The target was NH(3)-dependent NAD(+) synthetase from Bacillota.

Target sequence: MDYLQNFDAARKIEEITAWIREWFDENGPKASAVVGISGGKDSTIVAALLTRALGKERVVGVLMPDGEQKDIDDSKKVVELLGIKNYVVNIHPAVAGLYEAIGNAKVTDPFSSEDEKTGEDSKNALSKDSMINTPPRIRMATLYAIAQSLPNGGRVANTCNRSEDYVGYSTKYGDAAGDFSPCSDFTVTEMRLIGDALGLPAELIHKTPSDGLSGMSDEDKLGFTYDELDRYIFTGVLEDEDKKKKIDHLHAINLHKLRLMPMYKNNLI

Starting minibinder sequence: SYEEMLELFRYFGFQGMVNADYEEALEIIDEIYEKAMEELDEEGDSEEIEEIRAQFEKIYNAQRQLLEADLEREKQ

All structures and judgments of binding given here came from computation, not from experiment.

## Mutant 1: D70P

The change was D70P, and the binder's predicted hold on the target became far looser. D70, in the binder's third helix, had formed a salt bridge with target R52, whereas the mutant could not be placed reliably on the target. Proline lacks both the charge and the backbone NH that sustains a helix, and either loss may have mattered. The starting design was retained.

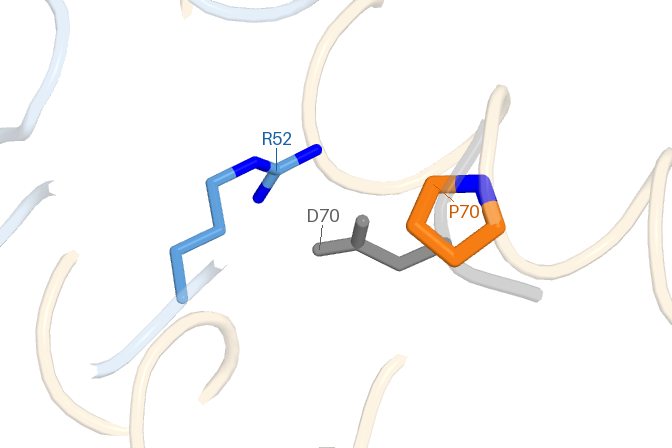
Binder D70P beside target R52, with the old side chain in gray, the new one in orange and the target residue in blue. Here and below, any dashes link polar atoms that lie close in one sampled model; a bond that most other predictions lack is treated as absent in the text.

## Mutant 2: R10A

Predicted affinity for the R10A variant stayed about the same. In the binder's first helix, alanine still lay against target G199 but gave up arginine's salt bridge to D196 and hydrogen bond to the L200 backbone. Binder M17 also lost its packing against target L198. The contacts did not explain why these losses cost so little. R10 was kept.

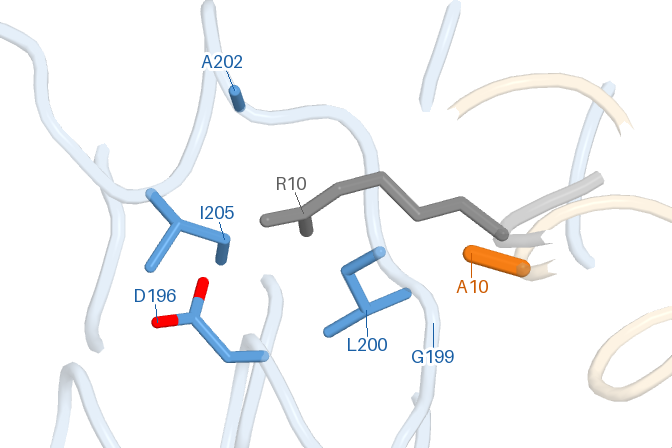
Binder R10A with target D196, G199, L200, A202 and I205.

## Mutant 3: K58V and Q63I

The variant with K58V and Q63I was assessed, and the computed verdict was inconsequential. In the third helix, valine lost lysine's faint contact with target L193, while isoleucine, like glutamine, only grazed the region around target A197 and G199. Binder M17 again slipped from target L198. Little of value appeared to have been exchanged, and neither substitution was adopted.

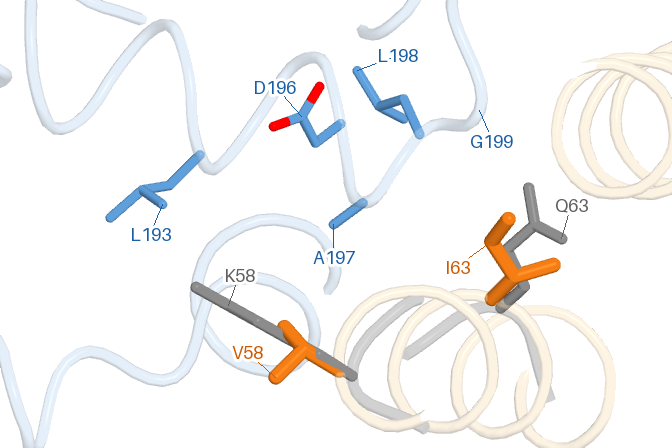
Binder Q63I and K58V with target L193 and D196 through G199.

## Mutant 4: V18I

The computed reading of V18I was a probable gain in affinity. Valine, in the first helix, had only brushed target T51, K56, L81 and L82, whereas isoleucine settled against T51, K56 and L82. One additional carbon seemed to bridge a gap to this partly nonpolar surface. A backbone hydrogen bond also appeared between binder L66 and target R52. This became the best design so far.

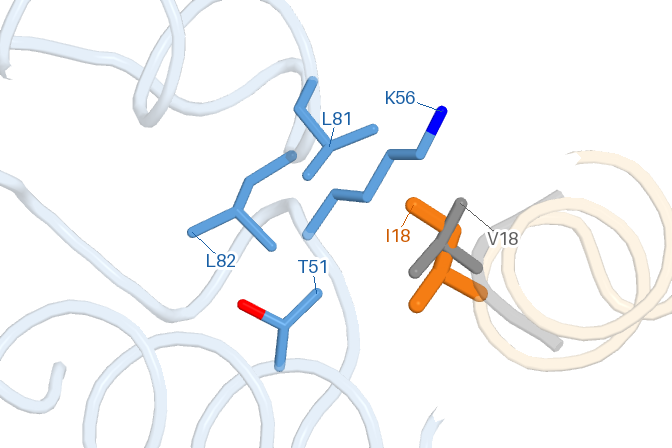
Binder V18I with target T51, K56, L81 and L82.

## Mutant 5: E7S, Q15R and I18K

Under E7S, Q15R and I18K, interaction with the target was predicted to be disfavoured. Serine removed a like charge near target E203, but arginine lost glutamine's hydrogen bond to the target L81 backbone. Lysine bonded there instead, surrendering isoleucine's packing. Among other shifts, binder N19 lost its hydrogen bond to target K56, while binder R73 gained a salt bridge to target E14. The lost packing was a plausible cause, though not an isolated one. All three were discarded.

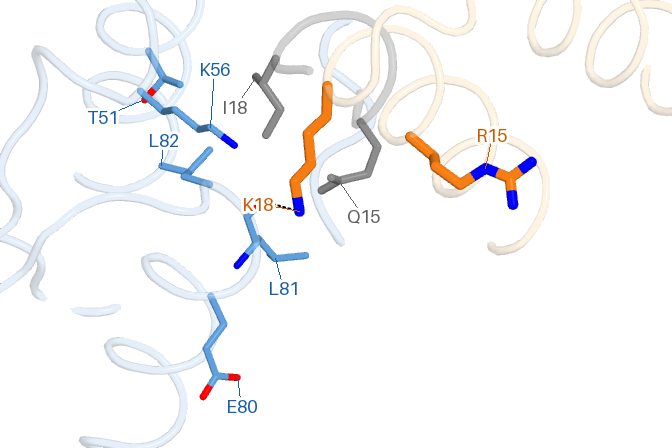
Binder I18K and Q15R with target T51, K56, E80, L81 and L82.

## Mutant 6: E7I, Q15E and Q63R

The changes were E7I, Q15E and Q63R, and the modelled hold became far looser. Binder E7 had lain near target E203, Q15 had bonded to the target L81 backbone, and Q63 had skimmed target A197 through G199. No dependable bound arrangement emerged, so the contacts could not identify the cause. The set was dropped.

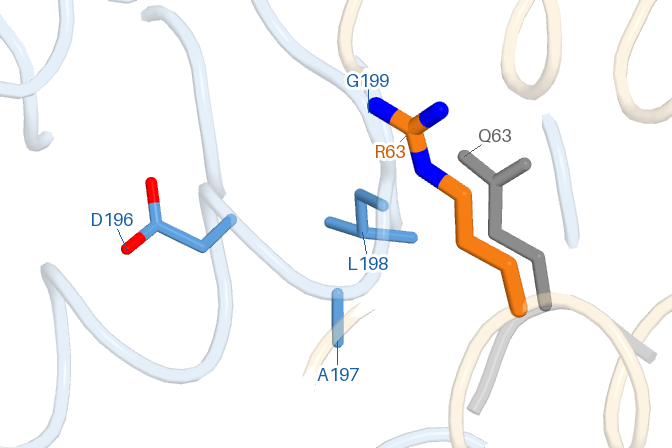
Binder Q63R with target D196 through G199.

## Mutant 7: R10T and D70P

Predicted affinity for the variant with R10T and D70P went down sharply. Threonine kept only the contact with target G199, and proline scarcely reached target R52, so both original salt bridges vanished. A new one between binder R73 and target E14 did not compensate. Since D70P alone had been very damaging and R10A tolerated, proline was the likelier cause. Neither was kept.

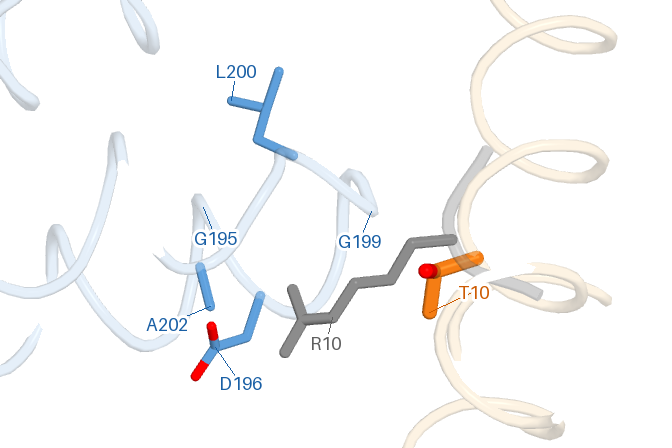
Binder R10T with target G195, D196, G199, L200 and A202.

## Mutant 8: F14L and Q15M

The variant with F14L and Q15M was assessed, and the predicted verdict was beneficial. In the first helix, leucine retained phenylalanine's packing against target L81, G199 and L200, but not A48, L82 or L198. Methionine exchanged glutamine's hydrogen bond to the target L81 backbone for packing against that residue, and binder E7 no longer approached target E203. Aliphatic side chains may have fitted this leucine-rich patch more comfortably, although neither was tested alone. Both joined V18I in the best design so far.

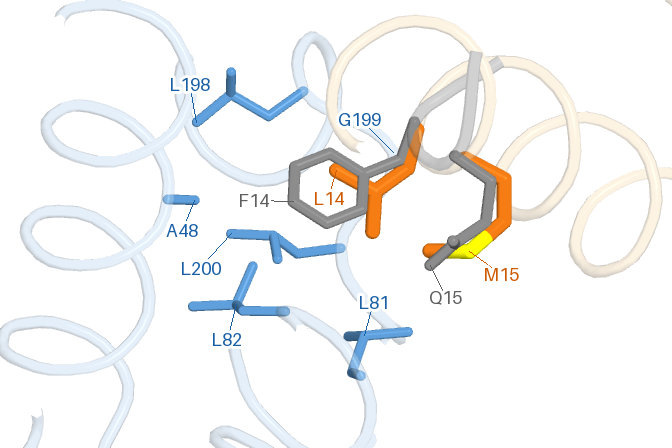
Binder F14L and Q15M with target A48, L81, L82, L198, G199 and L200.

## Mutant 9: D70Y

The computed reading of D70Y was a probable large loss in affinity. Aspartate had paired with target R52, while the tyrosine mutant had no trustworthy placement. Tyrosine fits a helix far more readily than proline, so their shared result pointed to the missing negative charge, though bulk may have added to it. D70 stayed.

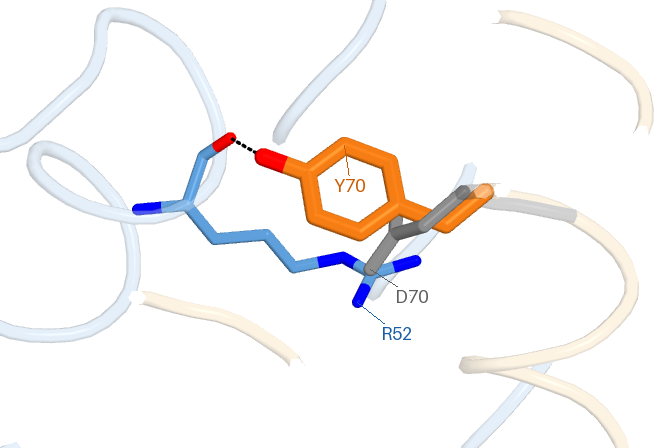
Binder D70Y beside target R52.

## Mutant 10: M17V

Under M17V, interaction with the target was predicted to be strongly disfavoured. Methionine, in the first helix, had lightly touched target R52, A197 and L198. Valine pressed against R52 alone, and binder R73 no longer lay near that arginine. These contacts did not explain so large a loss, although a short, β-branched residue might have strained the helix or crowded target R52. M17 was retained.

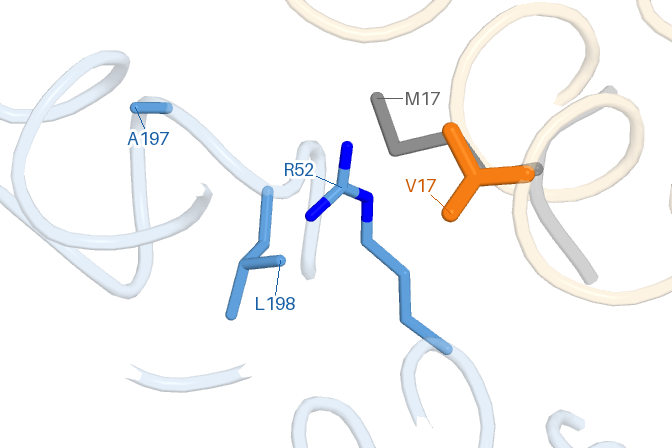
Binder M17V with target R52, A197 and L198.

## Mutant 11: L14I, A62S and R73Q

The changes were L14I, A62S and R73Q, and the predicted hold became much looser. Binder L14 had rested against target L81, G199 and L200, A62 against target A197, and R73 against target R21. With all three altered, the binder could not be positioned with confidence. Different branching at 14, added polarity at 62 or the loss of arginine at 73 could each have contributed. None was carried forward.

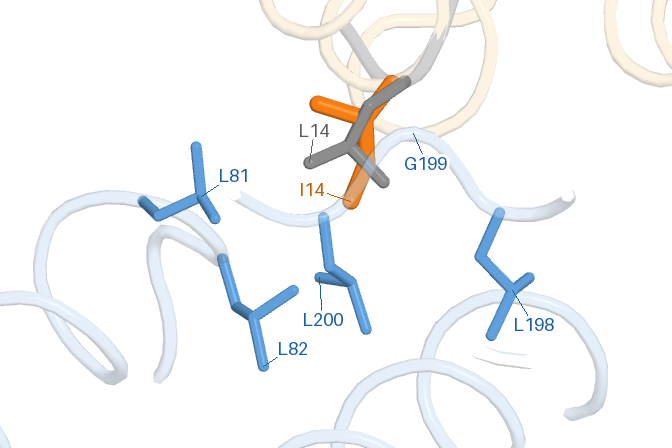
Binder L14I with target L81, L82, L198, G199 and L200.

## Mutant 12: F9M

Predicted affinity for the F9M variant went up. Neither side chain at this first-helix position made lasting contact with the target. However, binder R10 gained a hydrogen bond to the backbone of target D196, and binder I59 came to rest against the same residue. The effect was presumably indirect, perhaps through the way the binder's helices sat together. F9M entered the best design so far.

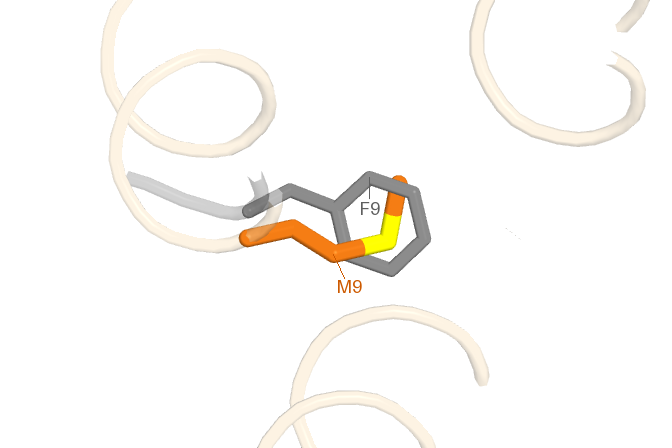
Binder F9M, with no target residue near enough to be drawn.

## Mutant 13: S1G and K58Y

The variant with S1G and K58Y was assessed, and the computed verdict was inconsequential. The binder's first residue stayed clear of the target. Where lysine had only grazed target L193, tyrosine packed against A9 and L193 and bonded to the L193 backbone. Binder I18 also gained contact with target K56, but the two newly acquired contacts with target D196 disappeared, possibly cancelling the gains. The pair was set aside.

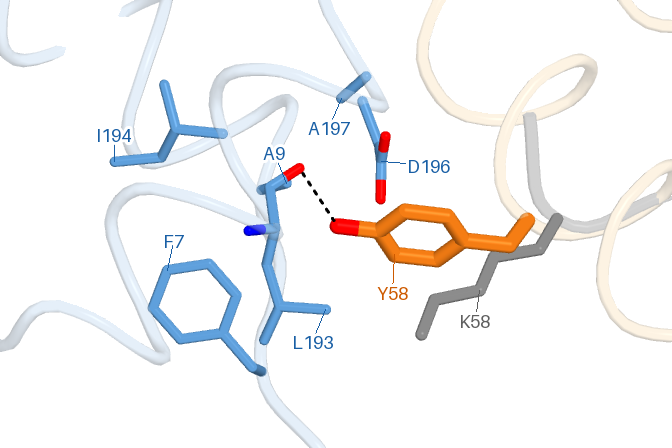
Binder K58Y with target F7, A9, L193, I194, D196 and A197.

## Mutant 14: I52L and E57Q

The computed reading of I52L with E57Q was probably no real difference in affinity. Neither third-helix position engaged the target steadily before or after, consistent with mild substitutions outside the interface. The best design so far was unchanged.

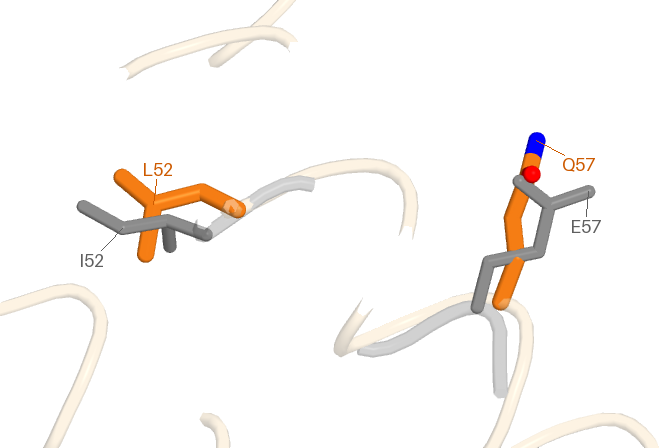
Binder I52L and E57Q, with no target residue near enough to be drawn.

## Mutant 15: Y2L, E3K and K58Y

Under Y2L, E3K and K58Y, interaction with the target was predicted to be favoured. Binder positions 2 and 3 made no persistent target contact, while Y58 lay against target A9, L193 and A197 and bonded to the L193 backbone. Binder R10 lost its bond to the target D196 backbone, but I59 kept its packing this time. The ring plausibly suited this nonpolar patch, yet K58Y had brought no gain alongside S1G and could not take sole credit. All three were carried forward.

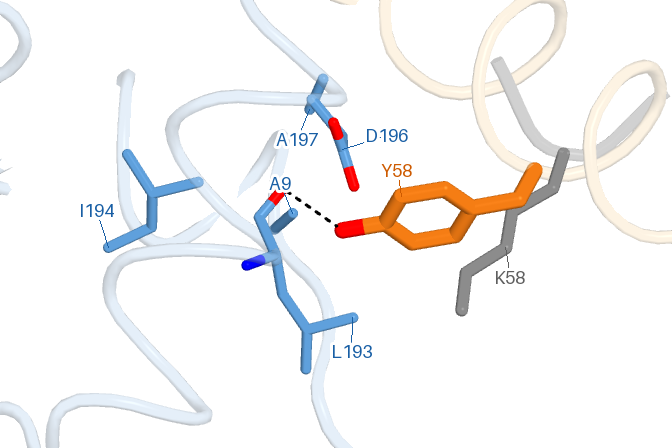
Binder K58Y with target A9, L193, I194, D196 and A197.

## Mutant 16: Y22P and I52L

The changes were Y22P and I52L, and the modelled hold became tighter. Neither position touched the target consistently, but binder M17 regained its packing against target L198. Position 22 lay near the start of the second helix, where proline is often well accommodated and may have steadied the fold. I52L had made little difference alongside E57Q, which hinted at the proline without isolating it. Both were kept.

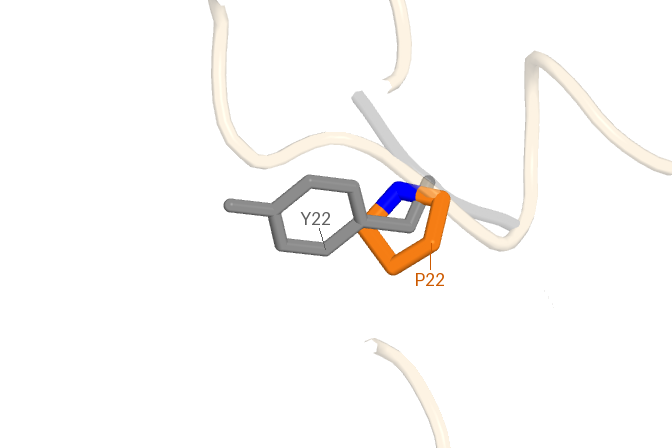
Binder Y22P, with no target residue near enough to be drawn.

## What the predictions favoured

The best design overall carried Y2L, E3K, F9M, F14L, Q15M, V18I, Y22P, I52L and K58Y, and was predicted to bind far better than the starting design.

Final sequence: SLKEMLELMRYFGLMGMINADPEEALEIIDEIYEKAMEELDEEGDSEEIEELRAQFEYIYNAQRQLLEADLEREKQ

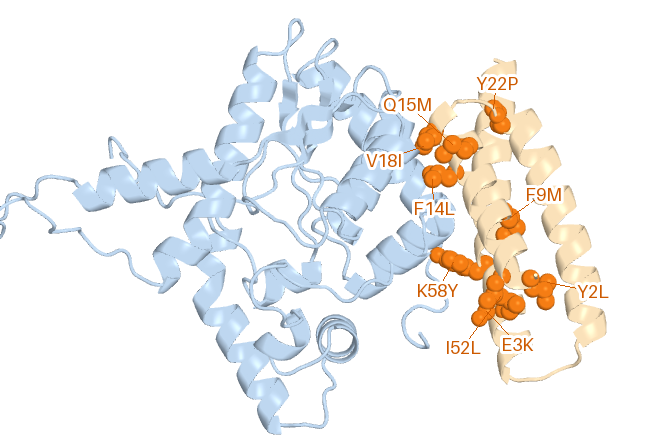
The whole final complex, with the target in pale blue, the binder in pale orange and the substituted side chains as orange spheres.

The predictions favoured a first helix that offered aliphatic side chains to the target's leucine-rich surface. Binder L14 and M15 met target L81, L14 and M17 met target L198, and I18 reached target T51, R52 and L82. On the third helix, Y58 and the small A62 covered target A197, while L66 lay against target A10, I13 and E14.

Among the polar contacts, the best supported was an acidic side chain at binder position 70, facing target R52. Binder N19 bonded to target K56 and R73 paired with target E14, but neither was tested alone, and the salt bridge from binder R10 to target D196 appeared dispensable. Positions outside the interface also counted, as F9M showed.

The predictions argued against proline or tyrosine at binder position 70 and valine at 17. Less certainly, because the substitutions came in groups, they also discouraged new charges at 15, 18 and 63 and the combination of L14I, A62S and R73Q.